# A nanobody against an ASCH domain protein

The target is an ASCH domain protein, and the binder is a nanobody, a single antibody domain with three variable loops, CDR1 to CDR3. Residues are numbered sequentially along each chain, without an antibody numbering scheme.

Target sequence: MAMRHELKTVNPWFTDIIEGRRDFDVRKNDRGYSVGDLLVLREWTGSNYTARKVEKVVKYILRGEDFSEGVKPGYVVLGF

Starting nanobody: EVQLVESGGGVVQPGGSLRLSCAASGSTSGPALRAWYRQAPGKQRELVALILGNTFINSADSVKGRFTISRVNAKDTVYLQMNSLRPEDTALYYCYMRTSRVSGPSAYWGQGTLVTVSS

Folding the sequences together gives this model.
């Protein structure tokens, strides 16, 4: 069963994702992410949400534990 | 059933350039991690550069600014542009692919292409 994750996303990364210049997000692995999960990326100003959000399905996960040369342990790269 | 074929290795002088290619065949639909590793004689295999999707790129500190990984999705091919080559870059270079499949084998290696940097 796919999980839904609401995530605060600051600029310029939020805008880059919407405009197709960025197809990943890097996060602390502080929850269980799985391929097929839904990311609800909400634009965050540092203090408040804006009206903008975007939904992305996780297509790939690169874990720092599995790839320490490229990703710090304890972090994941979520590809969408 | 995925096969990876490297090409573009050879002998080059220090300061020279080479472009390695890695073509994938078989089912490669969807996002995949593509990477280049290298192994010099007597050394452990080490990551050189990786690309996840189209926009997440990382490379080893020893090659930053000199090597660039890229991909052309229409050809299922990744490239490694190697500039300002040094003798310490001499190694067997392997391409690597890891798919995001839920089950079954997810990692694939090529057979390697030799790069020799010598004066």
């Amino acid at each position: 069963m796919a999980m839904r994750h609401e995530l605060k996303t600051v600029n310029p990364w939020f805008t880059d994702i919407i405009e197709g210049r960025r197809d990943f997000d890097v996060r602390k692995n502080d929850r269980g992410y799985s391929v097929g999960d839904l990311l609800v990326l909400r634009e965050w100003t540092g203090s408040n949400y804006t009206a903008r959000k975007v939904e992305k399905v996780v297509k790939y996960i690169l874990r720092g534990e599995d790839f320490s040369e490229g990703v710090k342990p304890g972090y994941v790269v979520l590809g969408f | 059933e995925v096969q990876l074929v490297e090409s573009g290795g050879g002998v080059v002088q220090p300061g020279g350039s080479l472009r390695l290619s890695c073509a994938a065949s078989g089912s490669t639909s969807g996002p995949a991690l593509r990477a280049w590793y290298r192994q010099a004689p007597g050394k452990q295999r080490e990551l050189v550069a990786l690309i996840l999707g189209n926009t997440f790129i990382n490379s080893a500190d020893s090659v930053k600014g000199r090597f660039t990984i890229s991909r052309v999705n229409a050809k299922d091919t990744v490239y490694l542009q190697m500039n300002s080559l040094r003798p310490e870059d001499t190694a067997l270079y392997y391409c690597y692919m890891r798919t995001s499949r839920v089950s079954g084998p997810s990692a694939y290696w090529g057979q390697g292409t030799l790069v020799t940097v010598s004066s």

All structures and binding effects described here come from computation, not experiment.

The starting design sits across several target strands and their neighboring loops. Nanobody residues Leu33, Tyr37, Leu47 and Leu50 gather around the target's Phe67, while Leu33, Leu52 and Ser100 meet its Tyr60. In CDR2, Asn54 and Thr55 hydrogen-bond to the target's Asp23, and Phe56 rests against its Phe24 and Val77. From CDR3, Arg98 forms a salt bridge with the target's Asp66.

Each design mutates the running best, initially this starting sequence, and is compared with it.

## Design 1

Mutating Asn58 to Arg in CDR2 is predicted to tighten binding. Asparagine hydrogen-bonds to the backbone of the target's Gly70, whereas arginine lies against that residue. Its positive charge may suit the nearby target Glu69, although no salt bridge appears. The mutation enters the running best.

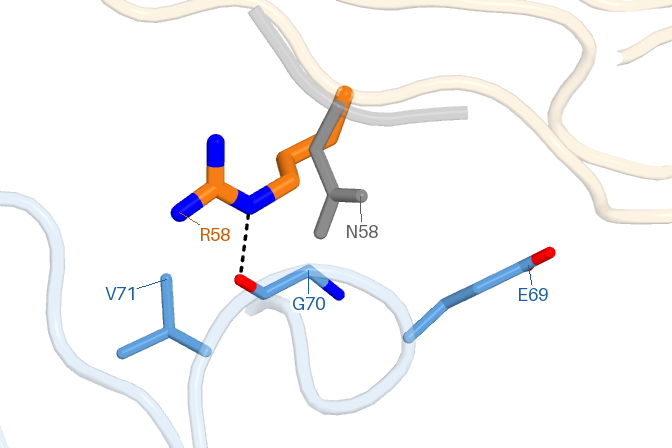
Asn58 to Arg beside Glu69, Gly70 and Val71, with the old side chain gray, the new one orange and target residues blue. Here and below, any dashes link polar atoms that lie close in one sampled model; the discussion ignores those that don't recur across predictions.

## Design 2

With Leu33 to Pro in CDR1 and Gly53 to Leu in CDR2, the nanobody is predicted to bind more weakly. Leu33 spans the target's Tyr60, Leu62 and Phe67, but proline reaches only Tyr60. Leu53 adds contact with the target's Asp23, Phe24, Tyr60 and Gly79, while the nanobody's Thr55 loses a backbone hydrogen bond to Asp23. The losses may outweigh the new packing, and the pair is dropped.

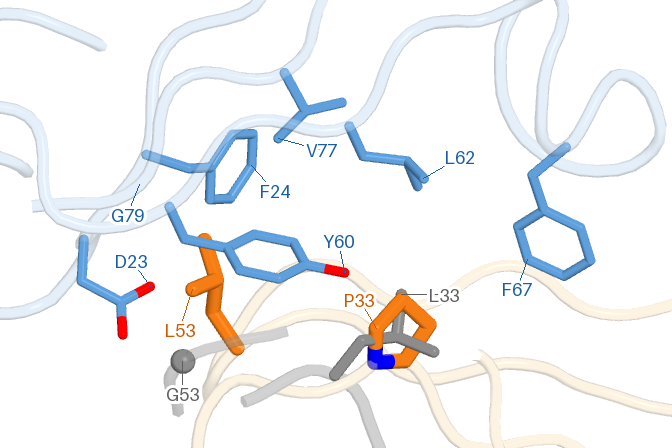
Leu33 to Pro and Gly53 to Leu, with target Asp23, Tyr60, Leu62 and Phe67.

## Design 3

Two CDR2 mutations, Leu52 to Ile and Thr55 to Gly, are together expected to hurt. Isoleucine keeps the target's Tyr60 and Val77 but loses Leu62. Glycine gives up threonine's hydrogen bonds to the target's Asp23 and only grazes Phe24. That lost polar network is a plausible cause, though the mutations are not separated. Neither is kept.

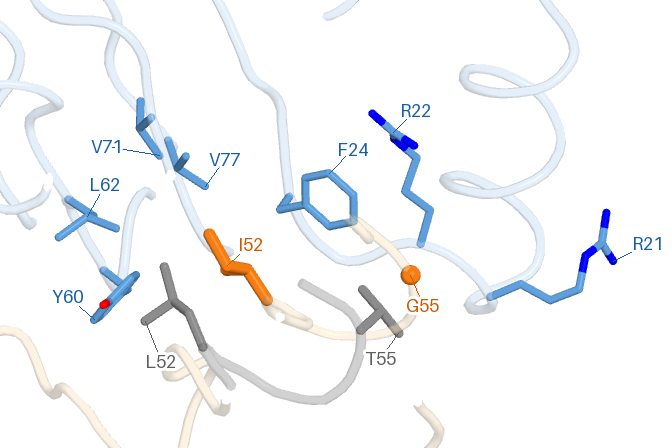
Leu52 to Ile and Thr55 to Gly, with target Arg22, Phe24, Tyr60, Leu62 and Val77.

## Design 4

Phe56 to Val and Arg58 to Glu, both in CDR2, give a design predicted to bind far more weakly. No reliable pose emerges, so its contacts are unknown. Valine may be too short to reach the target's Phe24 and Val77 as phenylalanine does, and glutamate puts a negative charge near the target's Glu69. Either could contribute, and both are discarded.

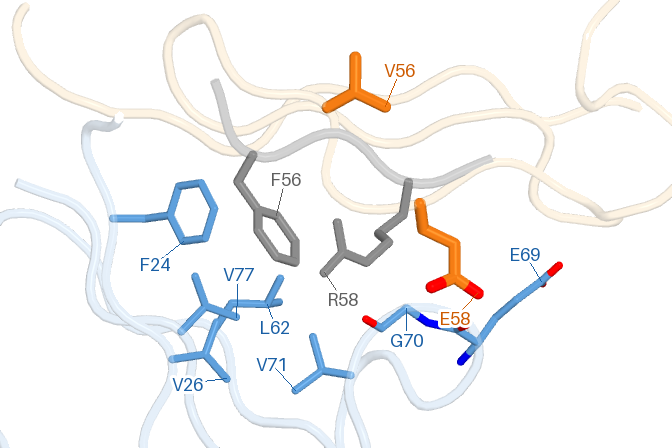
Phe56 to Val and Arg58 to Glu, laid onto the earlier pose near target Phe24, Glu69, Gly70 and Val77.

## Design 5

Shortening Leu52 to Ala leaves predicted binding about the same. Leucine touches the target's Tyr60, Leu62 and Val77. Alanine retains only Tyr60, but its backbone now hydrogen-bonds to that residue, perhaps offsetting the lost packing. A large side chain appears dispensable here, though the running best keeps leucine.

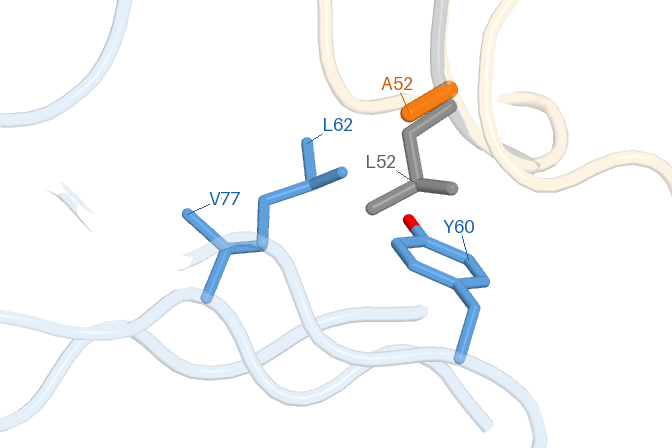
Leu52 to Ala beside target Tyr60, Leu62 and Val77.

## Design 6

Val102 to Thr in CDR3 is expected to make little difference. The side chains have similar shapes, and neither maintains contact with the target, so exchanging a methyl for a hydroxyl has little to act on. The running best is unchanged.

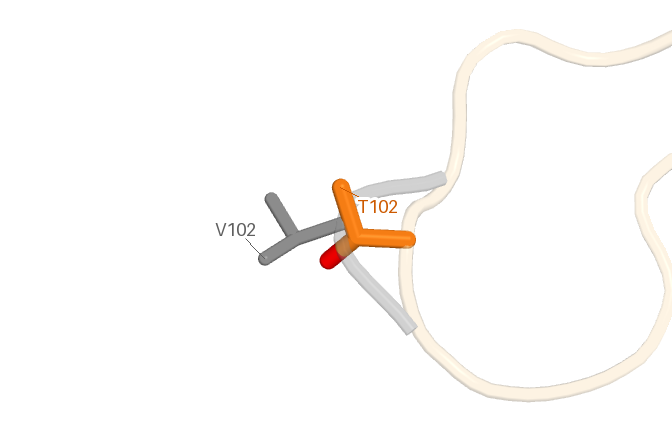
Val102 to Thr, with no target residue close enough to draw.

## Design 7

A design combining Asn54 to His and Thr55 to Asn in CDR2 is predicted to bind more weakly. Histidine preserves the backbone hydrogen bond from position 54 to the target's Asp23. Asn55 bonds to the backbone of the target's Arg21 and touches Phe24, but loses threonine's bonds to Asp23. This suggests that polarity alone cannot replace threonine's geometry, although histidine may share the cost. The pair is left behind.

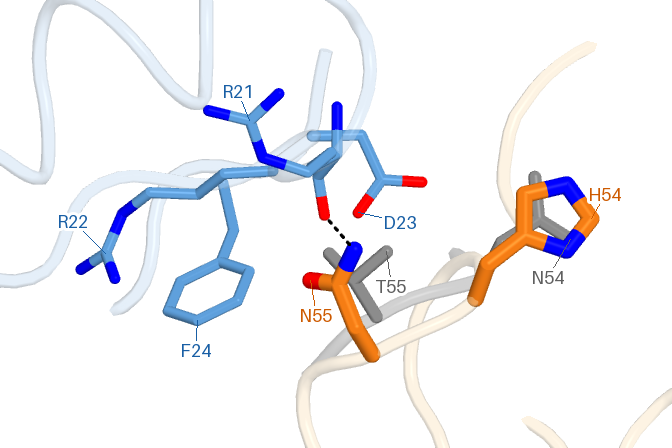
Asn54 to His and Thr55 to Asn along target Arg21, Arg22, Asp23 and Phe24.

## Design 8

Leu50 to Phe in CDR2, combined with Val102 to Thr, is expected to help. The broader aromatic side chain keeps leucine's contact with the target's Phe67 and extends to Gly70. Elsewhere, the nanobody's Arg98 gains packing and a hydrogen bond at the target's Asp66. Thr102 remains away from the interface and was neutral alone, so Phe50 is the likely source of the gain. Both mutations are carried forward.

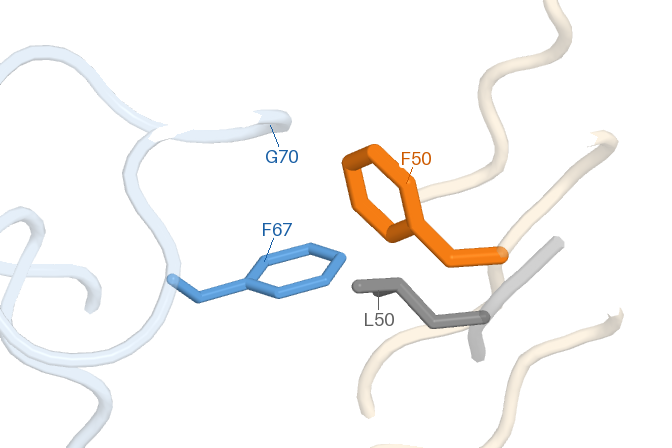
Leu50 to Phe against target Phe67 and Gly70.

## Design 9

After mutation of Phe56 to Met, the nanobody is predicted to bind more tightly. Both side chains touch the target's Phe24 and Val77, so the contacts alone do not explain the gain. Flexible methionine may settle into this hydrophobic patch more easily than a rigid ring. Met56 joins the running best.

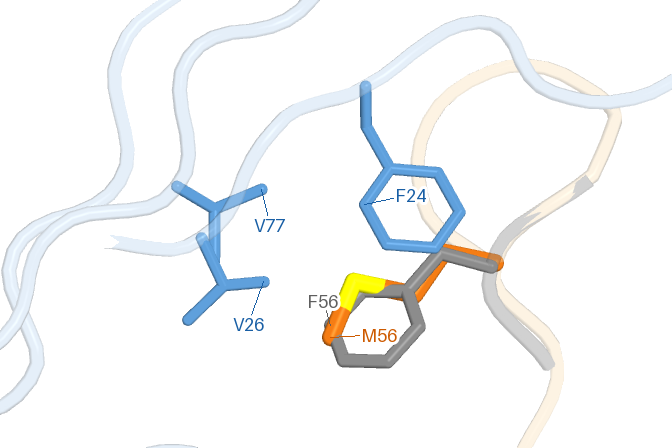
Phe56 to Met beside target Phe24, Val26 and Val77.

## Design 10

Leu33 to Pro, this time alone, is expected to hurt greatly. Leucine lies against the target's Leu62 and Phe67, while proline touches Tyr60 and Leu62 and loses Phe67. Proline also constrains the backbone and lacks an amide hydrogen, so both reach and loop shape may suffer. This mutation could account for the setback in design 2, and leucine stays.

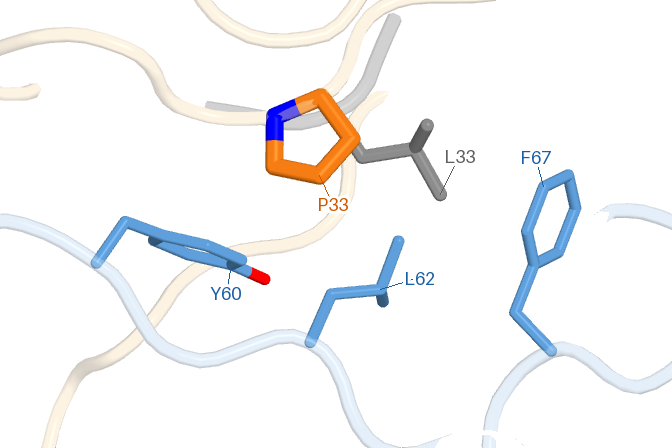
Leu33 to Pro among target Tyr60, Leu62 and Phe67.

## Design 11

With Pro31 to Val in CDR1 and Tyr96 to Ser in CDR3, predicted binding is much weaker. Pro31 rests on the target's Lys59 and Tyr60, and Tyr96 on its Phe67, but neither replacement holds a steady contact. The nanobody's Arg98 also stops packing against the target's Asp66. Packing is lost in separate places, so the cost cannot be assigned to one mutation. Both are set aside.

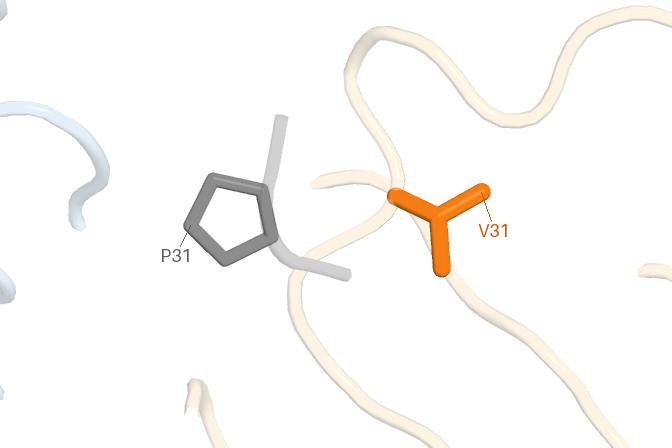
Pro31 to Val, with the old binder laid onto the new pose and no target residue near enough to draw.

## Design 12

Tyr96 to Phe and Arg98 to Trp in CDR3 yield a design predicted to bind far more weakly. Phe96 only brushes the target's Phe67, against which tyrosine packs. Tryptophan touches the target's Leu62 and Asp66 but loses arginine's hydrogen bond to the Asp66 backbone, along with its positive charge. Hydrophobic bulk may be a poor substitute beside an acidic residue, though either mutation could be responsible. Neither is retained.

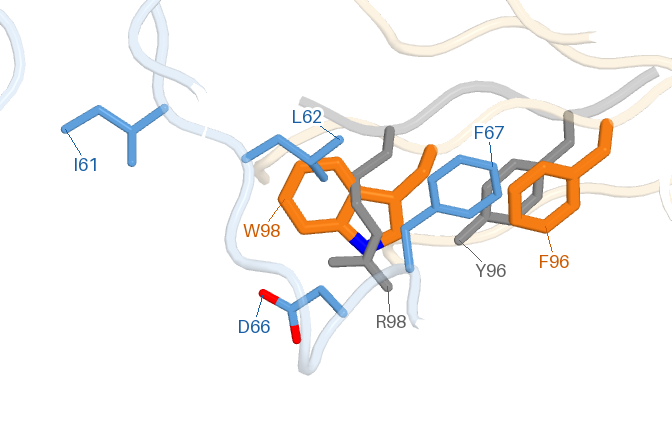
Tyr96 to Phe and Arg98 to Trp near target Leu62, Asp66 and Phe67.

## Design 13

Enlarging Gly53 to Trp is expected to hurt. Glycine's backbone hydrogen bond to the target's Tyr60 disappears, while tryptophan bonds to Asp23 and spreads over Lys59, Tyr60, Gly79 and Phe80. Other nanobody residues lose ground: Pro31 leaves the target's Lys59, Leu33 leaves Leu62, and Asn54 trades its backbone bond to Asp23 for a side-chain one. The large ring may displace its neighbors, and it is not kept.

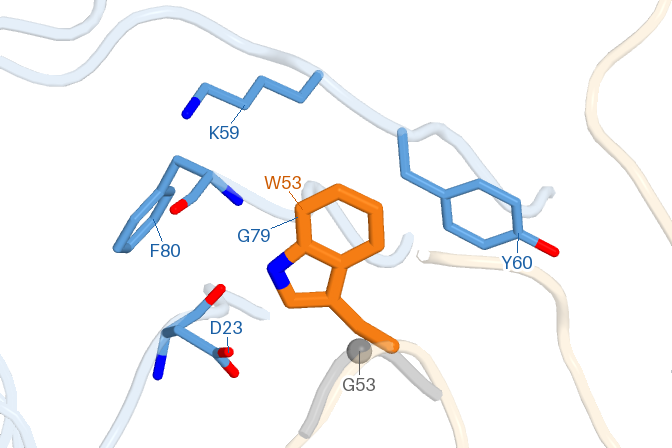
Gly53 to Trp among target Asp23, Lys59, Tyr60, Gly79 and Phe80.

## Design 14

Leu33 to Thr, paired with Ser100 to His in CDR3, is predicted to weaken binding. The smaller, polar threonine keeps the target's Phe67 but loses Leu62. Histidine preserves serine's contact with the target's Tyr60 and its bond to the Ile61 backbone, and adds packing on Ile61. Since position 100 loses nothing, position 33 is the likelier cause. The running best stands.

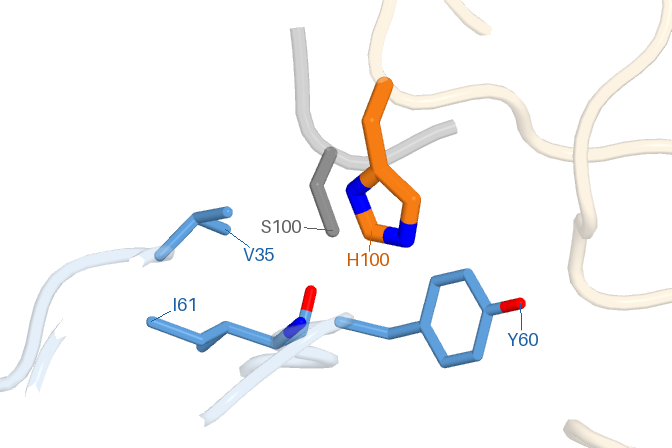
Ser100 to His beside target Val35, Tyr60 and Ile61.

## Design 15

With Ser29 to Phe in CDR1 and Gly53 to Leu, the nanobody is predicted to bind more tightly. Position 29 has no steady target contact before or after. Leu53 gives up glycine's backbone bond to the target's Tyr60 but packs against Asp23 and Gly79. Meanwhile, the nanobody's Leu33 gains a backbone bond to Tyr60, and its Tyr37 bonds to the target's Glu69.

Leucine may fill space without the crowding suspected for tryptophan, and unlike in design 2, Leu33 is intact. An indirect effect of Phe29 remains possible. Both mutations enter the running best.

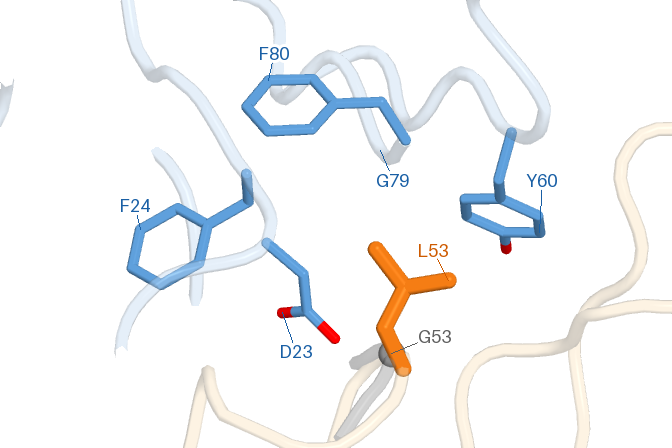
Gly53 to Leu near target Asp23, Phe24, Tyr60, Gly79 and Phe80.

## Design 16

Leu33 to Lys, with a reversion of Leu53 to Gly, is expected to hurt severely. The complex cannot be modelled with confidence. Lysine would bring a charge to the target's hydrophobic Leu62 and Phe67, while glycine would give up packing on Asp23 and Gly79. Earlier designs hold a pose with Gly53, which casts more suspicion on lysine. Both leucines stay.

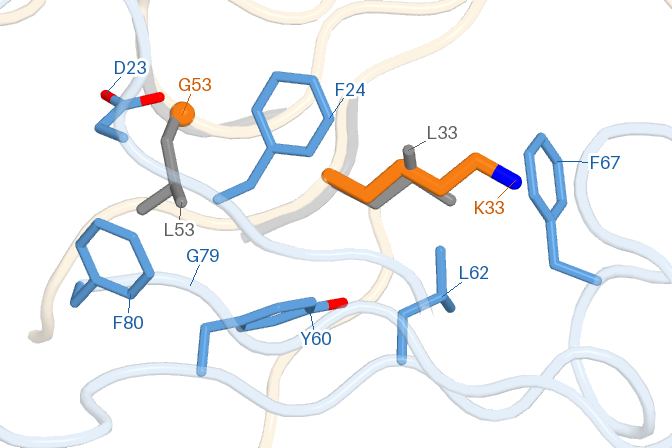
Leu33 to Lys and Leu53 to Gly, laid onto the earlier pose near target Asp23, Leu62, Phe67 and Gly79.

## Design 17

The single mutation Thr55 to Asp is predicted to make binding far weaker. No dependable pose is found. Threonine lies along the target's Arg21, Arg22 and Asp23, hydrogen-bonding to both the backbone and side chain of Asp23. Aspartate lacks the hydroxyl donor and would probably repel that carboxylate, despite the neighboring arginines. It is discarded.

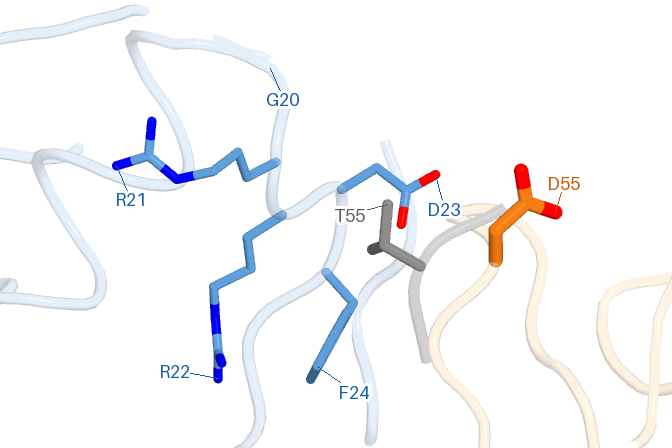
Thr55 to Asp, laid onto the earlier pose beside target Arg21, Arg22 and Asp23.

## Design 18

Thr55 to Gly, now on its own, is expected to hurt greatly. Again the pose is uncertain. Glycine adds no charge, so repulsion cannot be the whole explanation at this position: threonine's own packing and hydrogen bonds at the target's Asp23 appear to matter. The milder loss in design 3 arose in a different sequence background. Threonine is retained.

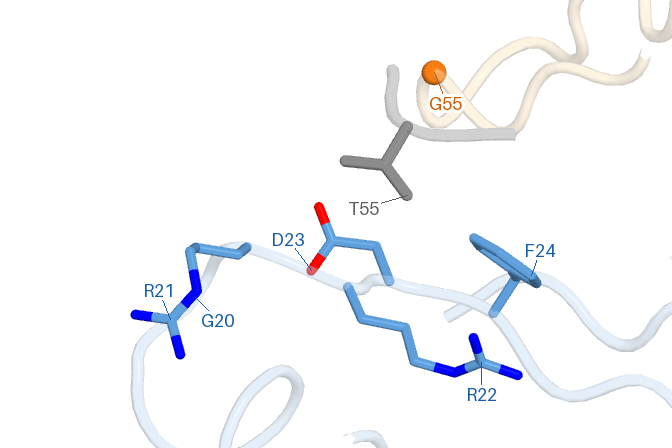
Thr55 to Gly beside target Arg21, Arg22, Asp23 and Phe24.

## Design 19

A design with Leu33 to Met and Phe50 to Met is predicted to bind more weakly. Both methionines touch the target's Phe67, but position 33 loses Leu62 and its backbone bond to Tyr60, and position 50 loses Gly70. The nanobody's Tyr37 and Tyr96 also slip off Phe67. This cluster seems to depend on shape as well as hydrophobicity, and the pair is dropped.

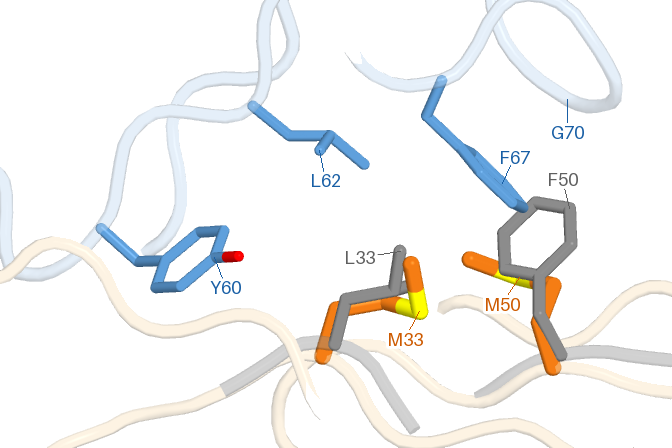
Leu33 to Met and Phe50 to Met, with target Tyr60, Leu62, Phe67 and Gly70.

## The resulting design

Design 15 is the best overall. It carries Ser29 to Phe, Leu50 to Phe, Gly53 to Leu, Phe56 to Met, Asn58 to Arg and Val102 to Thr. Its interface is modelled with confidence, and it is predicted to bind far more tightly than the starting nanobody.

Final nanobody: EVQLVESGGGVVQPGGSLRLSCAASGSTFGPALRAWYRQAPGKQRELVAFILLNTMIRSADSVKGRFTISRVNAKDTVYLQMNSLRPEDTALYYCYMRTSRTSGPSAYWGQGTLVTVSS

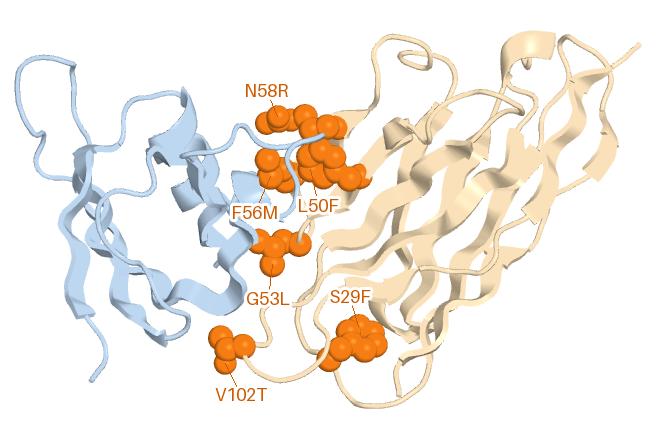
The final complex, with the target pale blue, the nanobody pale orange and side chains that differ from the start as orange spheres.

## What the target asks of a binder

The predictions favor close hydrophobic packing around the target's Tyr60, Leu62 and Phe67. On the nanobody, this means leucine at 33 and phenylalanine at 50, supported by Tyr37, Leu47 and Tyr96. Every design that replaces Leu33 fares worse, although only proline is tested alone.

At the target's Asp23, they favor threonine at nanobody position 55, with its compact shape and hydrogen-bonding hydroxyl. Nearby, methionine at 56 suits the target's Phe24 and Val77, and leucine at 53 appears to suit the space by Gly79. Arginine is favored at nanobody position 58 and, on less direct evidence, at 98, near the target's acidic Glu69 and Asp66 respectively. Nanobody positions 52 and 102 tolerate alanine and threonine, respectively.

The predictions argue against proline and probably charge at nanobody position 33, aspartate or glycine at 55, and a ring as large as tryptophan at 53. They favor added packing that leaves the Phe67 cluster and Thr55's hydrogen bonds to Asp23 intact.